# Designing an antibody Fv against the helicase HrpB

The target is the bacterial ATP-dependent helicase HrpB: MPSGSRVRVDYADPAAPVLAVKLQETFGWADAPRVAGGRVPVLLHLLSPAGRPVAVTADLASFWRTGYPQVRAELRGRYPRHPWPEDPTTAEPTRRAAPRRR

The starting Fv, numbered sequentially along each chain, is: VH: QVQLVESGGGLVKPGGSLRLSCAASGFTFSDDAMTWIRQAPGQGLEWVSYISFDGSITYYADSVKGRFTISRDNAKNSLFLQMNSLRVEDTAVYYCARSLFIGIFDVWGQGTTVTVSS VL: DIQMTQSPSSLSASVGDRVTITCRASQSISTKLNWYQQKPGKAPKLLIYAASYLQSGVPSRFSGSGSGTDFTLTISSLQPEDFATYYCQQFYDYTNLTFGQGTRLEIK

In silico complex, binder last:
């Protein structure tokens, strides 16, 4: 993972693998991961900083364009100490609140 | 068990108002976005309105903008739809639904019927 | 608005048949499509989310496929309880969600 965290893909249905991950840990990703040599996409269950369900996508590029602005608008007020970049594709991944700034 | 129960439907004349309620139980209501979806007699499903988990973000279908207001009271586990300036075409069964993930409606109530007629 | 068009509007099939219902979006929606089942007098029930992912508790005879504009719901071996109307719904535009007009499935 870009954040240095290890995560496990859920293969309960091997044709439909799922990865649950906090949204901030996916910053810097252009695409969702794939398995089976890149032939099987992984569905992302994107979670809030508190680990609650937020959104799903197997097409992260599309999600960054069409879904992330809404998610940012809904969650940044509740999680103001976490990063909410306007362009998440160039941001550093993290699963922790940012240190308090002066 | 997760449950949504709508109420407040009834018969009303065009131009009138109604307030629908949706009572939630069996889950932490304040964690989830909520939606109203309606179904006119013999017709398909139509999305009406959306409200985020804390009420800070709302969206409306063009057919109801300016007439309907979605709101929630998380302390009472309740969702509301204030319907003003009602028209005959608003006649429908109104469902509330939970969005565990945004745009995906995993739990539905059984609906409440609104009839707008002279 | 993203228009969702289902085909056919209705169909009849026998128990054990393989049934296919299609949904076409007026623009690409990636895989951002759900399928719902609605039985007479009941609320809709989520079957498939994100084009191909089976909701918990849904029988494995249901499957979904597609991306972009063309999507398919398949019932591999029709059961008597599958008599219902089926709806597709896009969630690509989070500010204006739209449903297909429905497909009524009758069991012969």
């Amino acid at each position: 993972m870009p954040s240095g965290s290890r995560v496990r893909v859920d293969y309960a249905d091997p044709a439909a693998p799922v990865l649950a991950v906090k949204l901030q840990e996916t910053f810097g990703w252009a695409d969702a991961p794939r398995v089976a040599g890149g032939r099987v996409p992984v569905l992302l269950h994107l979670l809030s900083p508190a680990g609650r369900p937020v959104a799903v996508t197997a097409d992260l590029a599309s999600f960054w364009r069409t879904g992330y602005p809404q998610v940012r608008a809904e969650l940044r007020g509740r999680y103001p100490r976490h990063p909410w970049p306007e362009d998440p594709t160039t941001a550093e991944p993290t699963r922790r609140a940012a240190p308090r700034r002066r | 068990q997760v449950q949504l129960v709508e109420s407040g439907g009834g018969l009303v004349k065009p131009g009138g108002s109604l307030r629908l309620s949706c009572a939630a139980s069996g889950f932490t209501f304040s964690d989830d976005a909520m939606t109203w979806i309606r179904q006119a007699p013999g017709q398909g499903l139509e999305w009406v309105s959306y409200i985020s988990f804390d009420g800070s973000i709302t969206y409306y279908a063009d057919s109801v903008k300016g007439r309907f207001t979605i709101s929630r009271d998380n302390a009472k586990n309740s969702l509301f739809l204030q319907m003003n300036s009602l028209r005959v075409e608003d006649t429908a069964v109104y469902y509330c639904a939970r969005s565990l993930f945004i745009g995906i409606f995993d739990v539905w109530g059984q609906g409440t019927t609104v009839t707008v007629s002279s | 608005d993203i228009q969702m068009t289902q085909s056919p509007s209705s169909l009849s099939a026998s128990v054990g048949d393989r049934v296919t219902i299609t949904c076409r979006a007026s623009q690409s929606i990636s895989t951002k499509l759900n399928w719902y089942q609605q039985k007479p007098g009941k609320a809709p029930k989520l079957l498939i989310y994100a084009a191909s992912y089976l909701q918990s508790g849904v029988p494995s005879r249901f499957s979904g496929s597609g991306s972009g504009t063309d999507f398919t719901l398949t019932i591999s071996s029709l059961q008597p309880e599958d008599f219902a109307t089926y709806y597709c719904q896009q969630f690509y535009d989070y500010t204006n969600l739209t449903f297909g007009q429905g497909t009524r499935l009758e069991i012969k």

All structures and effects described here come from a structure prediction model, not from measurement, and real binding may differ.

## 1. What does VH S52R + VH L100V + VL S30T do to the starting design?

Predicted affinity is far lower, so the starting design remains the parent sequence. In the parent, VH Ser52 lies against the target's helical Glu74, VH Leu100 rests on target Pro53, and VL Ser30 hydrogen-bonds to target Asp59. The variant cannot be placed reliably, so its contacts are unknown. Arginine complements glutamate in charge, but it may be too large for a space that holds serine.

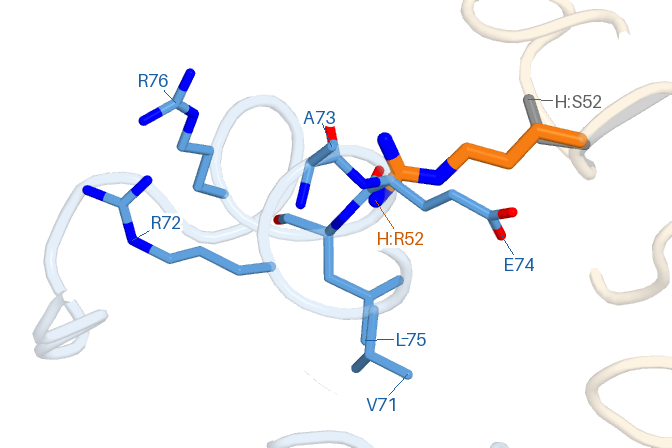
VH S52R overlaid on the parent's pose near target Ala73, Glu74 and Leu75, with the old side chain gray, the new one orange and target residues blue. These views use one predicted model apiece and draw its polar contacts as dashes; the text counts only contacts that most of the models share.

## 2. How does VH I57H + VH Y59R fare?

This pair is predicted to strengthen binding and becomes the parent sequence. Both mutations are in CDR-H2, facing a target helix. VH His57 keeps isoleucine's contact with target Glu74 and also reaches Ala73. VH Arg59 preserves tyrosine's hydrogen bond to target Gln70 and adds a salt bridge to Glu74. Elsewhere, VL Tyr53 gains a hydrogen bond to the backbone of target Pro17. Wider coverage of the helix and charge pairing could both help, but this step does not separate them.

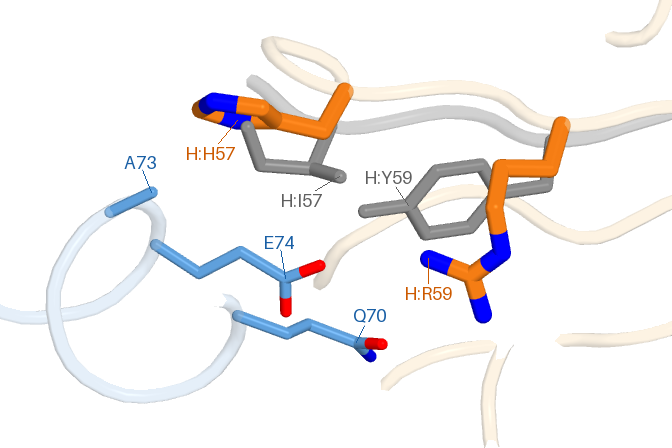
VH I57H and VH Y59R beside target Gln70, Ala73 and Glu74.

## 3. What follows from VH Y50H + VL Y49F + VL Y53F?

The calculation strongly disfavors this set, and it is dropped. VH His50 still hydrogen-bonds to target Glu74 but no longer to Gln70. Each phenylalanine lacks tyrosine's hydroxyl: VL framework position 49 loses its hydrogen bond to target His45, and VL position 53 loses its bond to the target's Pro17 backbone. Both rings still find nonpolar partners, which suggests that the missing polar contacts contribute to the loss.

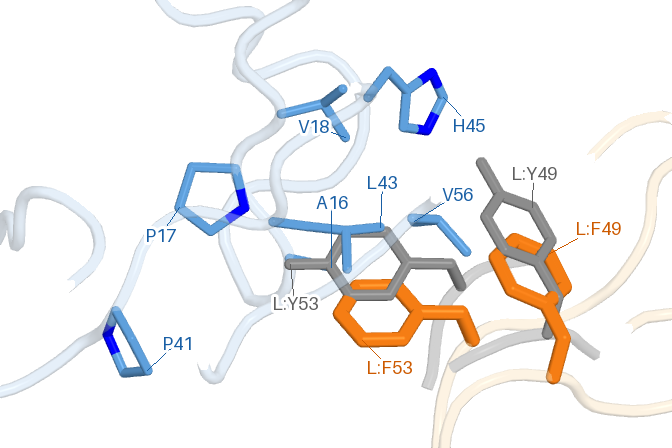
VL Y53F and VL Y49F among target Ala16, Pro17, Leu43, His45 and Val56.

## 4. What is the effect of VL S30R + VL Y92P?

The pair is predicted to destabilize the complex, and the parent sequence stays. VL Arg30 replaces serine's hydrogen bond to target Asp59 with a salt bridge, but it also brings positive charge close to target Arg65. In CDR-L3, VL Tyr92 covers target Ser62 and Thr66, whereas proline only grazes Thr66. Repulsion and lost surface may together outweigh the new ion pair.

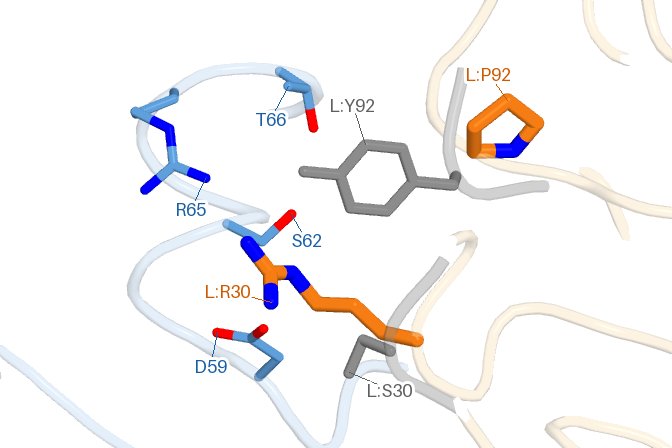
VL S30R and VL Y92P with target Asp59, Ser62, Arg65 and Thr66.

## 5. What happens with VH Y50I + VH L100V + VH F101V?

Predicted affinity falls sharply, and the mutations are discarded. In the parent, VH Phe101 of CDR-H3 spreads across target His45 and the stretch from Pro53 to Val56, VH Leu100 meets target Pro53, and VH Tyr50 hydrogen-bonds to target Gln70 and Glu74. No dependable structure emerges for the variant. The smaller aliphatic side chains plausibly leave too much of this surface uncovered.

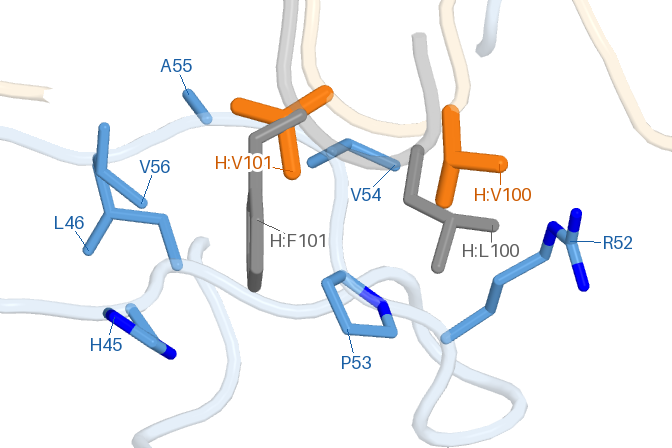
VH F101V and VH L100V near target His45 and Pro53 through Val56.

## 6. How does VH S52R + VH F101W + VL Y53R compare with the parent?

It is heavily disfavored by the calculation and is not kept. Larger side chains replace VH Ser52 beside target Glu74 and VH Phe101 beside target His45, while a charge replaces the VL Tyr53 ring on the target's nonpolar Ala16, Val18 and Leu43. The variant's binding mode is unresolved. VH S52R also appears in step 1, making it a suspect, though it is accompanied by other mutations both times.

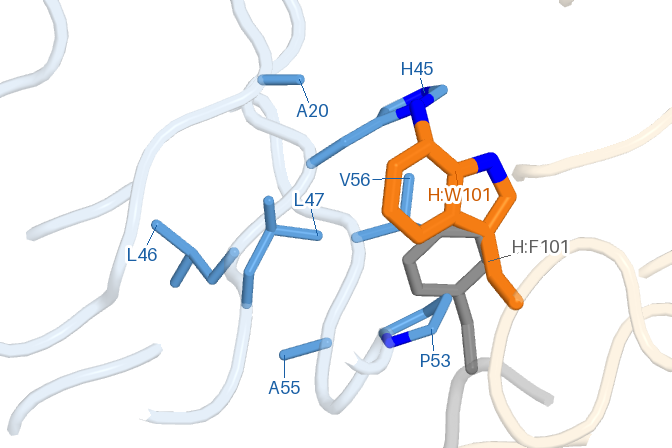
VH F101W near target His45, Pro53, Ala55 and Val56.

## 7. What does VH F53I + VL S30R + VL S52R do?

These mutations are predicted to weaken binding greatly, so the parent sequence stands. Its VH Phe53 leans on target Leu75 and Arg78, VL Ser30 bonds to target Asp59, and VL Ser52 just brushes target Ala16. Losing a flat ring against the helix could be costly, as could adding two bulky cations, but the variant's placement is too uncertain to tell.

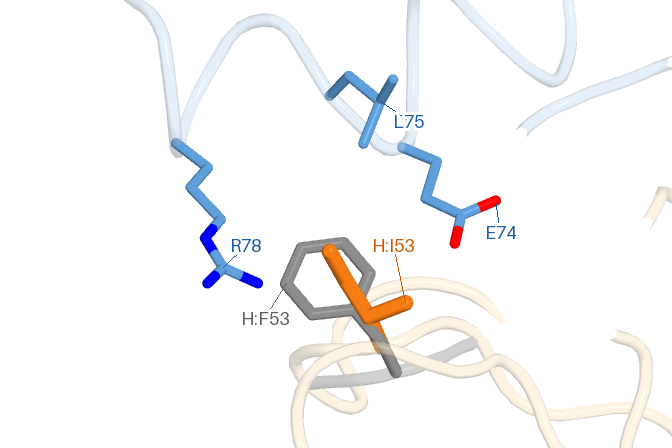
VH F53I beside target Glu74, Leu75 and Arg78.

## 8. What comes of VH D31G + VL A50S?

Predicted affinity is lower, and neither mutation is retained. In the parent, VH Asp31 of CDR-H1 forms salt bridges with target Arg52 and Arg78. Glycine gives up both and hardly reaches Arg52. VL Ser50 touches target Leu43 as alanine does, so removing the carboxylate from this basic patch is the likelier cause.

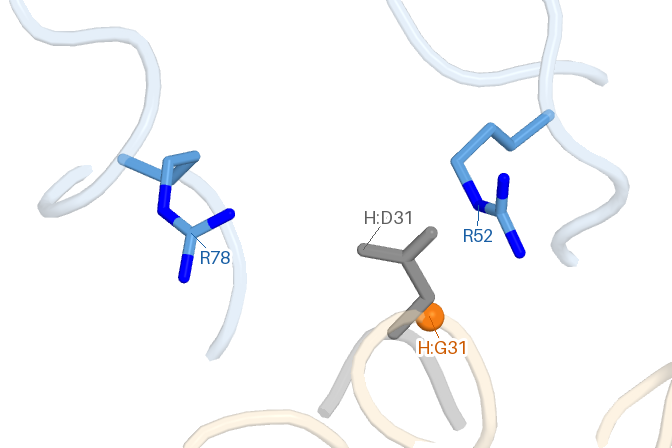
VH D31G with target Arg52 and Arg78.

## 9. How does the complex respond to VH S30D + VL Y53N?

The calculation disfavors the pair, leaving the parent sequence unchanged. VH position 30 goes from a glancing contact with target Arg78 to a backbone hydrogen bond. However, VL Asn53 keeps only target Leu43, losing tyrosine's contacts with Ala16 and Val18 and its bond to Pro17. VH Arg59 also loses its bond to target Gln70. Asparagine seems too short and polar for the patch that the ring covers.

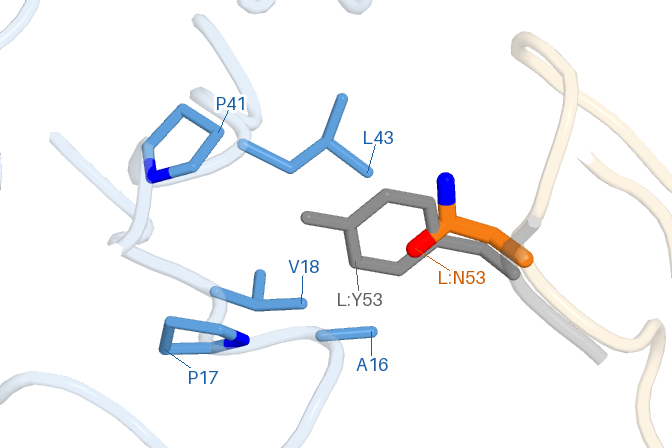
VL Y53N near target Ala16, Pro17, Val18 and Leu43.

## 10. What is the result of VH R59Y + VH L100K + VL K32D?

Predicted affinity is higher, and this variant becomes the parent sequence. The restored VH Tyr59 rests against target Gln70, without arginine's hydrogen bond or its salt bridge to Glu74, so that bridge appears dispensable. VH Lys100 keeps leucine's contact with target Pro53, probably through its hydrocarbon stem. VL Asp32 loses lysine's hydrogen bond to target Thr57 and only skims Val56. The contact changes are mostly losses and do not explain the gain.

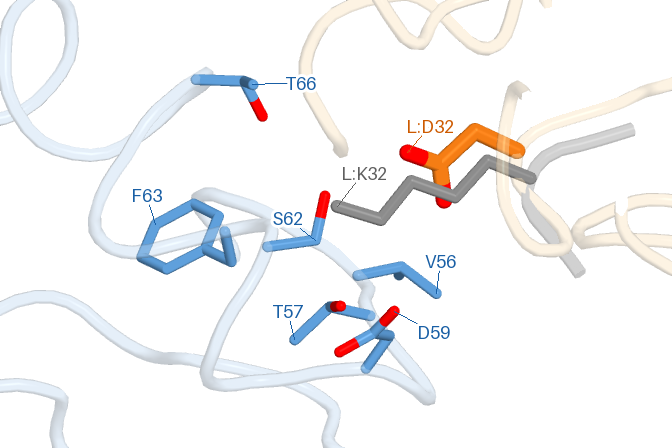
VL K32D near target Val56, Thr57, Asp59 and Ser62.

## 11. Where does VH I104V + VL Y92H + VL Y94G lead?

The set is predicted to stabilize the complex and is carried forward as the parent sequence. VH Val104 draws back from target Val56, VL His92 keeps tyrosine's contact with target Thr66, and VL Gly94 largely surrenders the ring's contacts with target Gly67 and Gln70. Meanwhile, VH Ile102 and VL Thr95 settle against target Gln70 as VH Tyr59 leaves it. Smaller side chains may let the CDR3 loops fit the helix better, though no single mutation can be credited.

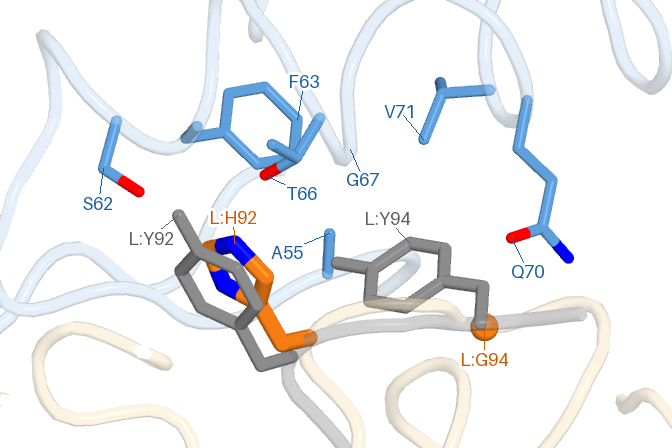
VL Y94G and VL Y92H facing target Thr66, Gly67 and Gln70.

## 12. What does VH Y50S + VL T31V do?

Predicted affinity is about the same, and the parent sequence is retained. VH Ser50 loses tyrosine's hold on target Glu74, but VH Tyr59 now hydrogen-bonds to that carboxylate. VL Val31 makes fuller contact with target Ala58 than threonine does. These gains may offset the loss, suggesting that VH Tyr50 is replaceable when another donor can step in.

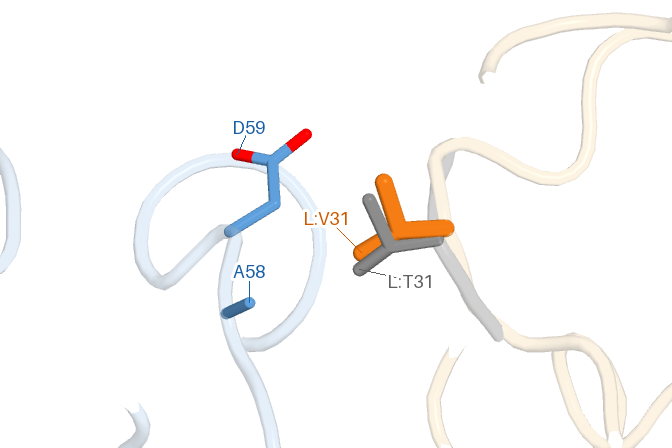
VL T31V beside target Ala58 and Asp59.

## 13. How does VH F53L + VH S56K + VH F101P fare?

The combination is predicted to weaken binding and is set aside. VH Leu53 still meets target Arg78 but misses Leu75. VH Pro101 lies along target Pro53 to Val56 but no longer reaches His45. VH Lys56 finds no lasting partner, although the serine it replaces sits near target Glu74. The reach of the two aromatic rings probably matters, since new polar contacts from VH Ser30 and VH Asp31 to target Arg78 do not make up the loss.

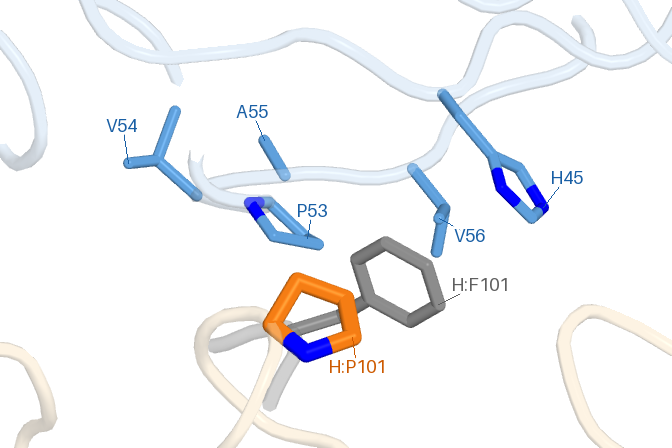
VH F101P with target His45 and Pro53 through Val56.

## 14. What follows from VH F101Y + VH I102M + VH V104W?

Predicted affinity is much lower, and the parent sequence stays. VH Tyr101 adds a hydrogen bond to target His45, VH Met102 keeps the backbone bond to target Val54 while extending to Gly67, and VH Trp104 presses more fully on target Val56. Yet VL Tyr49 loses its own bond to that histidine, and VL Phe91 loses target Val56. A bulkier CDR-H3 may be displacing VL from partners the two chains share.

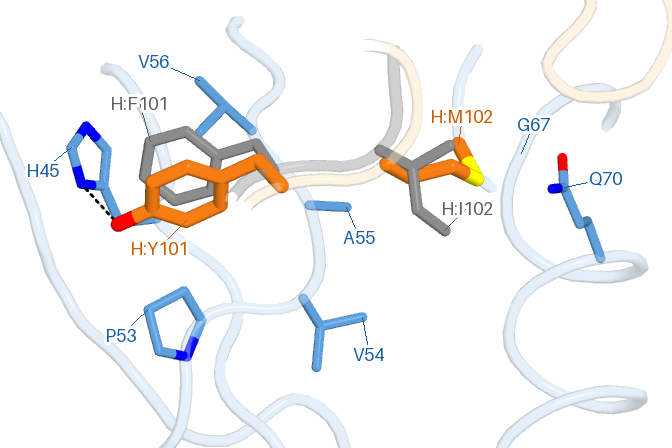
VH F101Y and VH I102M among target His45, Val54, Val56, Gly67 and Gln70.

## 15. What is the effect of VL D32S + VL F91W + VL T95L?

The set is predicted to destabilize the complex severely and is dropped. VL Trp91, though larger than phenylalanine, scarcely contacts target Val56. VL Ser32 loses aspartate's faint contacts with target Thr57 and Ser62, while VL Leu95 meets target Gln70 as threonine does. VL His92 gains a backbone hydrogen bond to target Thr66. A poorly fitting indole is one possible cause, but these modest changes do not fully explain so large a loss.

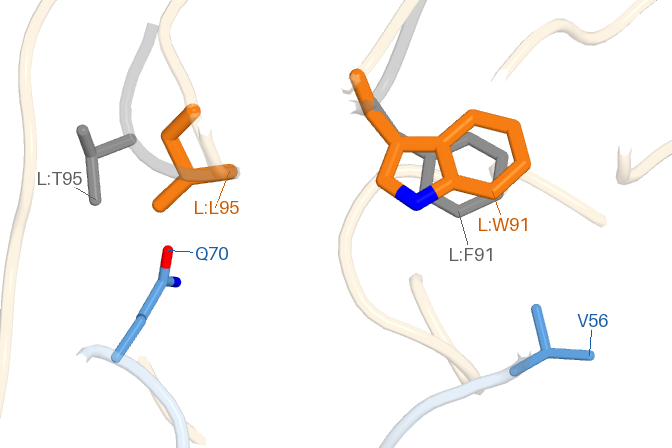
VL T95L and VL F91W with target Val56 and Gln70.

## 16. What happens with VH H57V + VL Y53R + VL H92Y?

The variant is disfavored by the calculation and is not adopted. VH Val57 retains target Ala73 and Glu74, and VL Tyr92 retains target Thr66. VL Arg53 stays on target Leu43 but exchanges the ring's contact with Ala16 for a hydrogen bond to its backbone. VL Tyr49 also loses target Leu43, and VH Lys100 loses target Pro53. Thinner nonpolar contact is a plausible explanation.

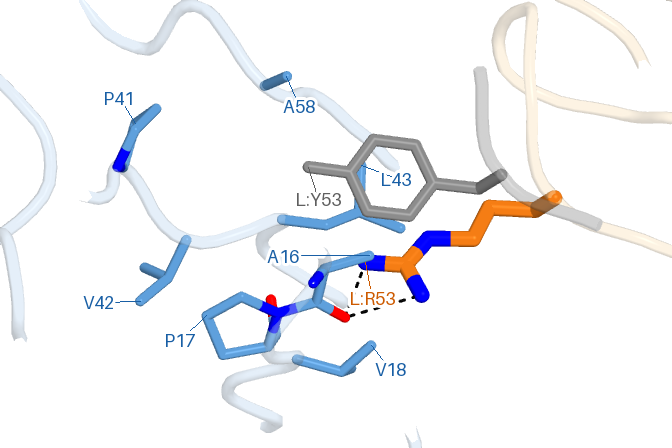
VL Y53R near target Ala16, Pro17, Val18 and Leu43.

## What does this target want from a binder?

The best design comes from step 11, with predicted affinity far higher than at the start. It carries VH I57H + L100K + I104V and VL K32D + Y92H + Y94G: VH: QVQLVESGGGLVKPGGSLRLSCAASGFTFSDDAMTWIRQAPGQGLEWVSYISFDGSHTYYADSVKGRFTISRDNAKNSLFLQMNSLRVEDTAVYYCARSKFIGVFDVWGQGTTVTVSS VL: DIQMTQSPSSLSASVGDRVTITCRASQSISTDLNWYQQKPGKAPKLLIYAASYLQSGVPSRFSGSGSGTDFTLTISSLQPEDFATYYCQQFHDGTNLTFGQGTRLEIK

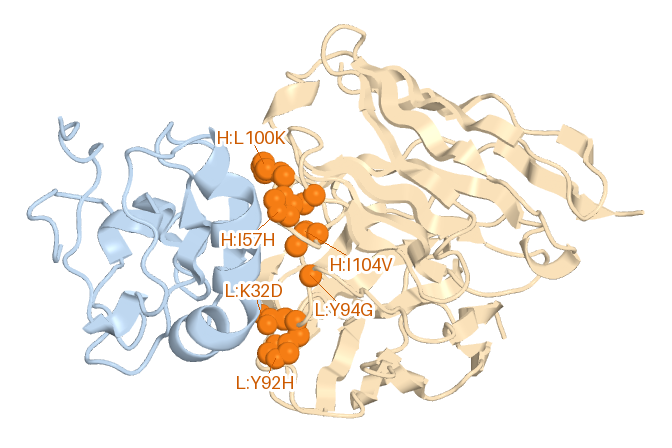
The final complex, with the target pale blue, the binder pale orange and side chains that differ from the start as orange spheres.

The predictions favor aromatic coverage of the target's strands and neighboring loops: VH Phe101 across target His45, Pro53, Ala55 and Val56, VL Phe91 on target Val56, and VL Tyr49 and Tyr53 around target Leu43. Hydrogen bonds frame this core, linking VL Tyr49 to target His45, the VH Ile102 backbone to target Val54, and VL Ser30 to target Asp59.

Along the target's helix, they favor a ring at VH 53 against target Leu75 and Arg78, with small VH Ser52, VH His57 and a hydrogen-bond donor such as VH Tyr50 around target Glu74. An acidic VH 31 suits target Arg52. VH 100 accepts leucine or lysine against target Pro53, and compact residues at VH 104 and VL 94 are well accommodated.

The calculations argue against enlarging several CDR-H3 residues at once, replacing the core aromatics, or placing arginine at VH 52, VL 30 or VL 53. Because every step combines mutations, these preferences for individual positions remain inferences.